Researcher: The target is ribose-5-phosphate isomerase A from Bacillota: MLCLKNGLEVLPTSDISHISIAFDGCDEVDEQFCALKSAGGIHTKEKLIAQMAEEYILLIDTTKLVQSLTFKHPVVLEVLEDAFSYVEKRIRELGGKVVARTSAAKDGMTISDNGHLLLDAYFQNVNDVIALETSLKGIAGVIETSLFTNVVTKIIISDDQDIKIMSKK

The starting minibinder is: MDEIIDELEKSLDGGYMSKEQFQQLVRVIAKHVKSDEQFDYLYEVGKAVAEKYWSGDPDYVSMINNIENLRPN

Folding the sequences together gives this model.
């Protein structure tokens, strides 16, 4: 078996195509098992891991579970540097507002560990989360988004008194 | 609660989680165990997982000790 984290990597991710189980957190997840992950800028690797996993389980506190995603957190996109202006335009056409993650060295924009731009896109009044993810991923130059729509299989919700387990059918 | 411990055990067959996520999961499980027998199950699974993934980590011994220290009074 593999250890893929914390410097105890048994096999590189590039050498595997299947994971039995992966655990993760999120900023928000809804009752349709769609999750938004807005911190860290590592969502491209996180989603790759989630797709390789038979089980992708979110461990959260009660504040992260909502009936439908509210989008109070941004959708983060990993984007080819050459595509910045085009992607920004397409996000605006979808009703989003791009806010740059600032870095003084990169025209005010943060670069991912993969060498690509990280963009925060804020959306309001999203009626169809799956359609939004599909639209965003369809833009030339977008590598990956932080919307996780078809990968979460279980949510473990814990507070001081109780634990709740939700499994996707 | 056995369901969650079973899921943690499944990581021995091919898993992905950080040390922090592992520690959080173990704390969550330990808080809700119903018996010493269920805690013993958590401990044995948690120890096996930690050994497989972090036996060479400087924090390994403390990770194992921290699991046992979660046993309810």
């Amino acid at each position: 078996m593999l250890c893929l984290k914390n410097g105890l990597e048994v096999l590189p991710t590039s050498d595997i195509s299947h994971i039995s189980i992966a655990f993760d957190g999120c900023d928000e997840v809804d009752e349709q098992f769609c999750a938004l992950k807005s911190a860290g800028g590592i969502h491209t690797k996180e989603k790759l891991i989630a797709q390789m996993a038979e089980e992708y389980i979110l461990l959260i506190d009660t504040t992260k579970l909502v009936q439908s995603l509210t989008f109070k957190h941004p959708v983060v996109l990993e984007v080819l540097e050459d595509a910045f202006s085009y992607v920004e335009k397409r996000i605006r056409e979808l009703g989003g507002k791009v806010v740059a993650r600032t870095s003084a060295a990169k025209d005010g924009m943060t670069i991912s560990d993969n060498g690509h731009l990280l963009l925060d896109a804020y959306f309001q009044n999203v009626n169809d989360v799956i359609a939004l993810e599909t639209s965003l991923k369809g833009i030339a130059g977008v590598i990956e988004t932080s919307l996780f729509t078809n990968v979460v299989t279980k949510i473990i919700i814990s507070d001081d008194q109780d634990i709740k387990i939700m499994s996707k059918k | 609660m056995d369901e969650i411990i079973d899921e943690l055990e499944k990581s021995l067959d091919g898993g992905y989680m950080s040390k922090e996520q592992f520690q959080q999961l173990v704390r969550v499980i330990a808080k809700h165990v119903k018996s010493d027998e269920q805690f013993d199950y958590l401990y044995e699974v948690g120890k096996a997982v930690a050994e497989k993934y972090w036996s060479g980590d400087p924090d390994y011994v403390s990770m194992i000790n921290n699991i046992e220290n979660l046993r309810p009074n």

Where does it sit?

Modeller: All structures and binding outcomes here come from calculation, not experiment. Binder helices 1 and 2 cover a hydrophobic patch on the target's strands, including I21, F23, L59 and I163. The loop between those helices makes backbone hydrogen bonds to target S20, I21 and F23. Binder E7 and K31 form salt bridges with target K154 and D160, respectively.

Researcher: What does I4Y+G15F do in the first round?

Modeller: It is predicted to weaken binding sharply, leaving no reliable pose. Binder I4 normally rests against target I156, I163 and I165, while loop residue G15 only grazes the surface. Either new ring might be too bulky.

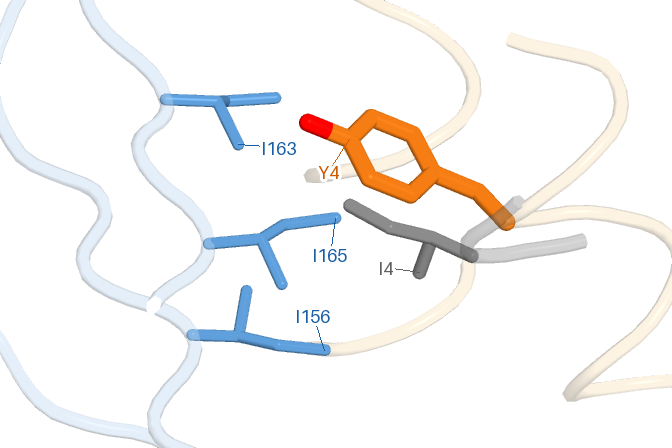
I4Y beside target I156, I163 and I165, with the old side chain gray, the new one orange and target residues blue. Here and below, any dashes link polar atoms that lie close in one sampled model; the description keeps to bonds found in a majority of the models.

Researcher: And G15N alone?

Modeller: The calculation disfavors it. Asparagine still only brushes target I19 and I21, and binder V28 loses target S158. The loop may need glycine's backbone freedom.

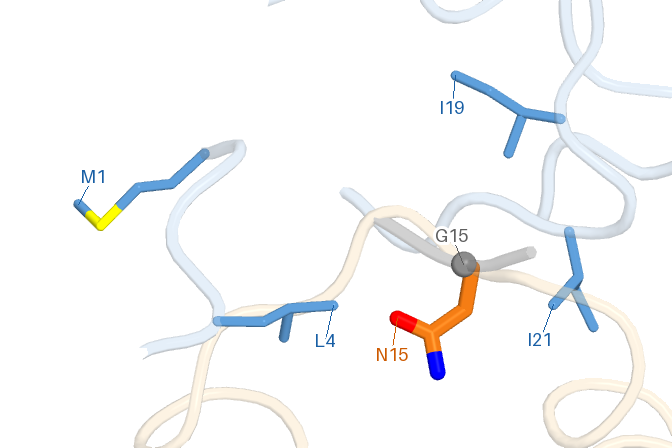
G15N with target M1, L4, I19 and I21.

Researcher: What about S11A, in helix 1?

Modeller: Predicted binding hardly changes. Both small side chains just skim target I21, so the hydroxyl seems dispensable. The starting design remains the running best.

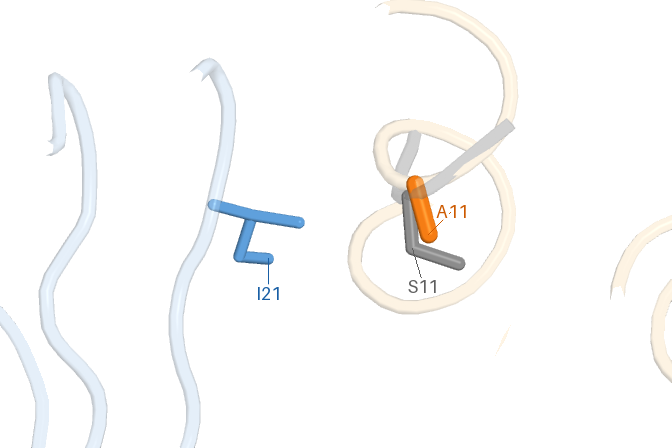
S11A with target I21.

Researcher: How does L8R+D57N fare?

Modeller: It is strongly disfavored by the calculation, and its placement becomes uncertain. Binder L8 lightly touches target F23, and loop residue D57 grazes target N6. A charge beside that hydrophobic patch could be costly, but neither change is isolated.

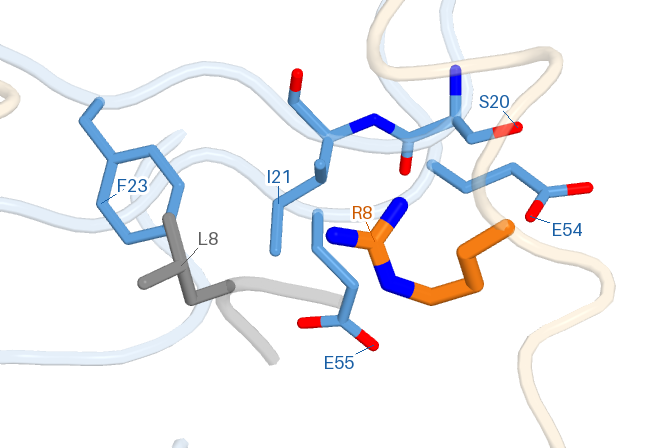
L8R, laid onto the earlier pose, with target S20, I21, F23, E54 and E55.

Researcher: Next is K52R, in helix 3.

Modeller: That is predicted to strengthen binding and becomes the running best. The lysine has no lasting contact, whereas arginine lies against target L8, perhaps helped by its longer reach and flat tip. Helix 1 also trades some contacts, so the benefit may not be purely local.

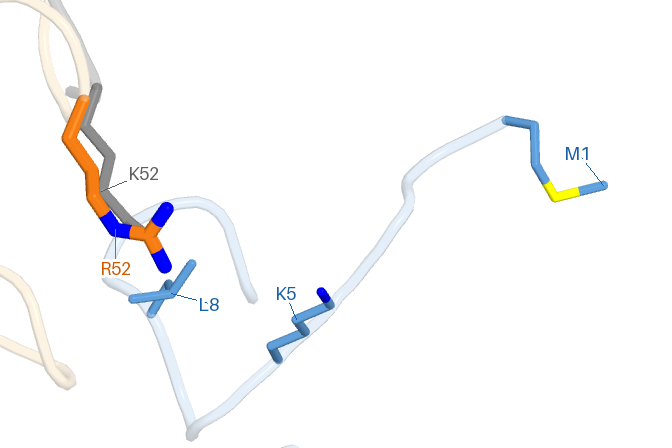
K52R with target M1, K5 and L8.

Researcher: With R52 in place, what does E3D+E7T do?

Modeller: The pair is predicted to weaken binding. The shorter D3 loses target I165. T7 touches target F23 but gives up I57 and K154, including the salt bridge. Both side chains may simply fall short.

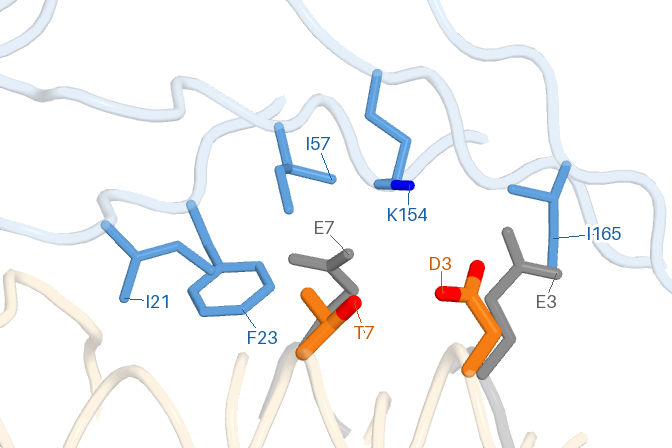
E3D+E7T with target I21, F23, I57, K154 and I165.

Researcher: And E7V+K31N?

Modeller: The calculation disfavors it heavily. Valine packs against target F23, I57 and K154, but the salt bridges to target K154 and D160 both vanish. Binder D13 and G14 also lose backbone hydrogen bonds, suggesting disruption beyond the changed positions.

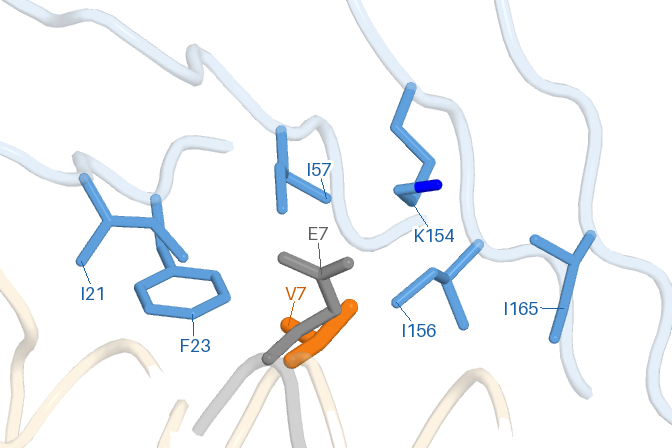
E7V with target I21, F23, I57, K154, I156 and I165.

Researcher: What happens with M17K, in the loop?

Modeller: Binding is predicted to weaken greatly, with no dependable pose. Methionine lies against target F23. Lysine is similarly long, but its charged tip probably suits that aromatic, hydrophobic spot poorly.

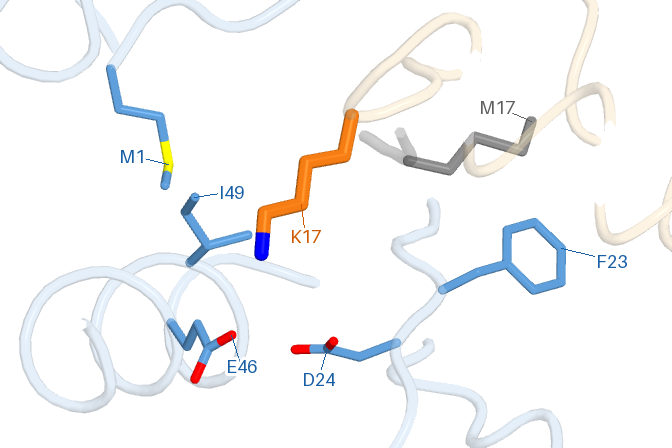
M17K with target M1, F23, D24, E46 and I49.

Researcher: How about Q21M, in helix 2?

Modeller: The calculation favors it, so it joins R52 in the running best. Glutamine hydrogen-bonds to target D24. Methionine gives up that bond but still touches D24 and adds target F23 and L59. Covering those hydrophobic residues appears worth more than the polar link.

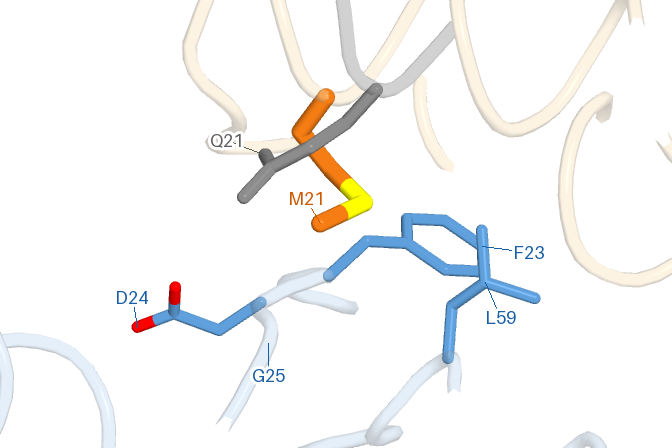
Q21M with target F23, D24, G25 and L59.

Researcher: Back in the loop, what does Y16R do?

Modeller: It is predicted to weaken binding severely. Tyrosine packs against target I19 and I49, while its backbone pairs with target I21 and F23. Arginine holds none of these, and the binder shifts. The ring probably seats the loop for that pairing.

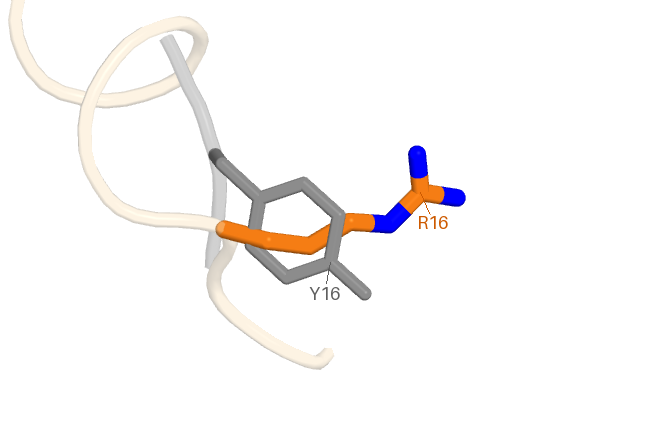
Y16R, with the old binder laid onto the new pose and no target residue close enough to draw.

Researcher: Then E3H+K31I?

Modeller: The calculation is largely indifferent. Position 3 swaps packing on target I165 for a hydrogen bond to target K154. I31 touches target D160 without a salt bridge. The effects could be small or could cancel.

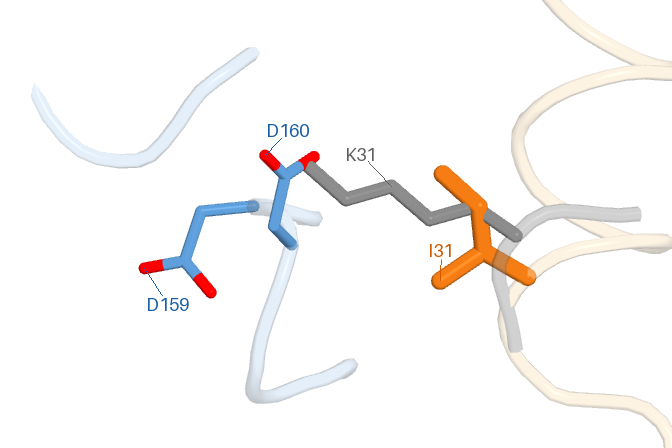
K31I with target D159 and D160.

Researcher: What about K31R by itself?

Modeller: Predicted binding stays about level. Arginine keeps the charge but makes no steady contact, suggesting that the bridge to target D160 contributes little. Neither round alters the running best.

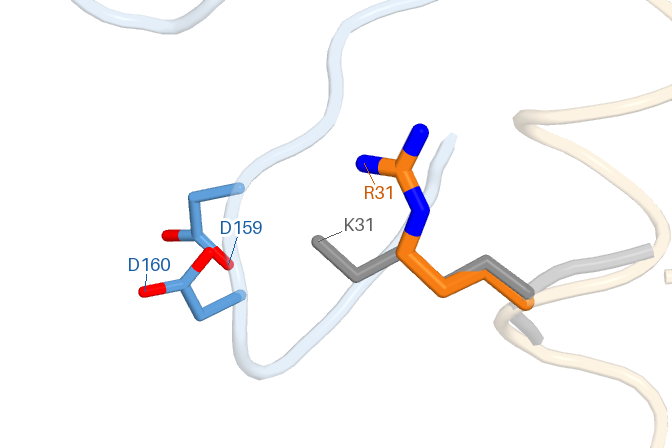
K31R with target D159 and D160.

Researcher: How does Y16W+M21Y compare?

Modeller: It is disfavored by the calculation. W16 retains the backbone pairing and target I49, exchanging target I19 for L4 and A22. Y21 hydrogen-bonds to the backbone of target G25 but leaves F23 and L59, and the pose moves. That lost packing may matter, though either change could be responsible.

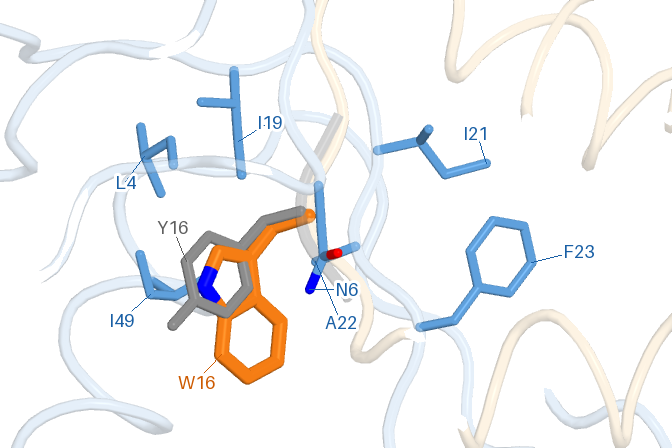
Y16W with target L4, N6, I19, I21, A22, F23 and I49.

Researcher: And Q24R, in helix 2?

Modeller: No real difference in binding is predicted. Both residues lean on target L59, presumably through their carbon stems, so the tip seems to matter little.

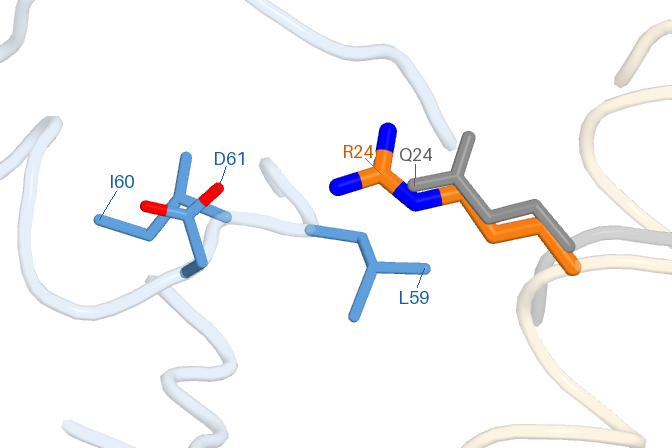
Q24R with target L59, I60 and D61.

Researcher: What does Y53D do in helix 3?

Modeller: The calculation neither favors nor disfavors it. Although Y53 touches target C3 in the starting design, it has no stable contact in the running best. Aspartate has none either, which may explain the tolerance.

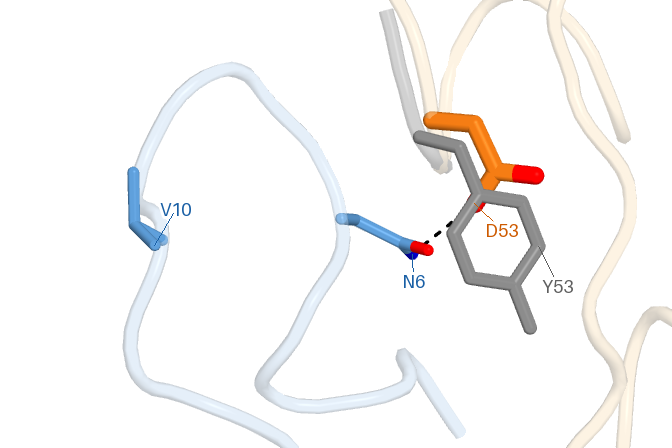
Y53D with target N6 and V10.

Researcher: And L8M?

Modeller: Predicted binding is essentially unchanged. Methionine, like leucine, is hydrophobic and only skirts target F23. The running best still carries just K52R+Q21M.

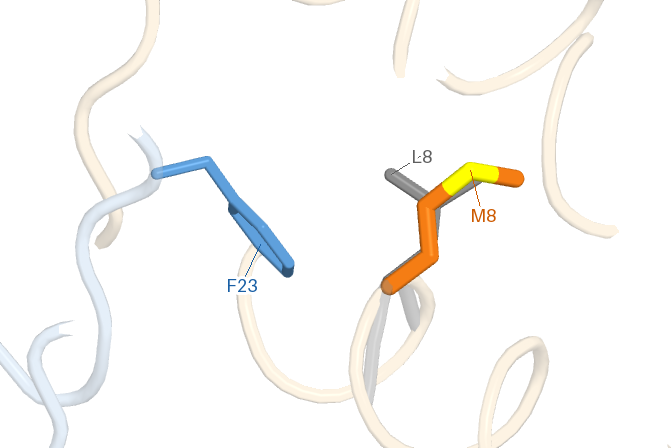
L8M with target F23.

Researcher: What about D2N+E7L?

Modeller: This pair is predicted to strengthen binding and is kept. Position 2 makes no steady contact either way. L7 packs against target I21, I57 and K154 without the salt bridge, and binder K10 no longer sits near the like charge of K154. Leucine may suit this largely hydrophobic spot, with more reach and a better helical fit than threonine or valine. Still, D2N could contribute.

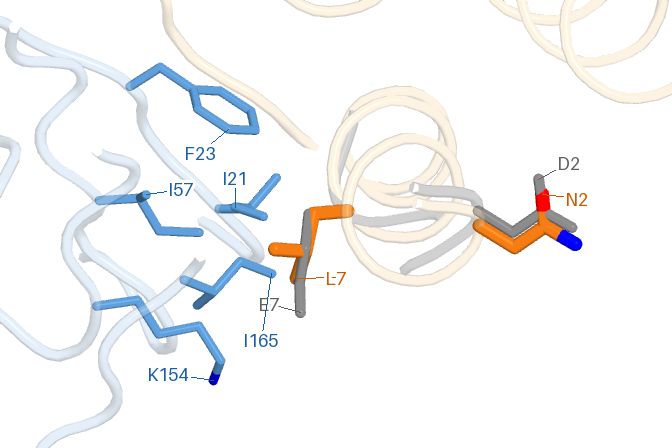
D2N+E7L with target I21, F23, I57, K154 and I165.

Researcher: Which design is best overall?

Modeller: The one carrying D2N+E7L+Q21M+K52R, which is predicted to bind far more strongly than the start, with a confidently modelled interface: MNEIIDLLEKSLDGGYMSKEMFQQLVRVIAKHVKSDEQFDYLYEVGKAVAERYWSGDPDYVSMINNIENLRPN

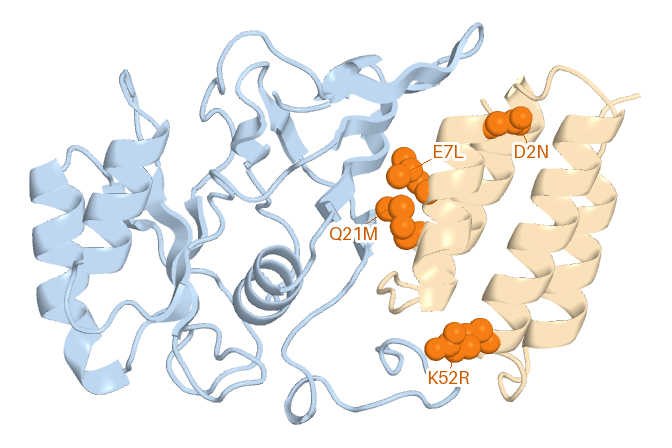
The whole final complex, with the target pale blue, the binder pale orange and the side chains that differ from the start as orange spheres.

Researcher: So what does this target want from a binder?

Modeller: The predictions favor a backbone-paired loop flanked by hydrophobic packing. Binder D13, G14 and Y16 supply hydrogen bonds along target S20, I21 and F23. That loop does best with glycine at 15, tyrosine at 16 and methionine at 17.

Around it, the favored design puts aliphatic side chains at binder 4 and 7, against the target's isoleucines, and methionine at 21 beside L25, covering target F23 and L59. Arginine is preferred to lysine at 52, although its contact with target L8 does not persist in the final model. Binder positions 11, 24, 31 and 53 tolerate some variation, and the salt bridges from 7 and 31 appear optional.

The predictions argue against positive charges at binder 16 and 17. Less certainly, because those changes come in pairs, they discourage arginine at 8, short branched residues at 7, and larger rings at 4, 15, 16 and 21.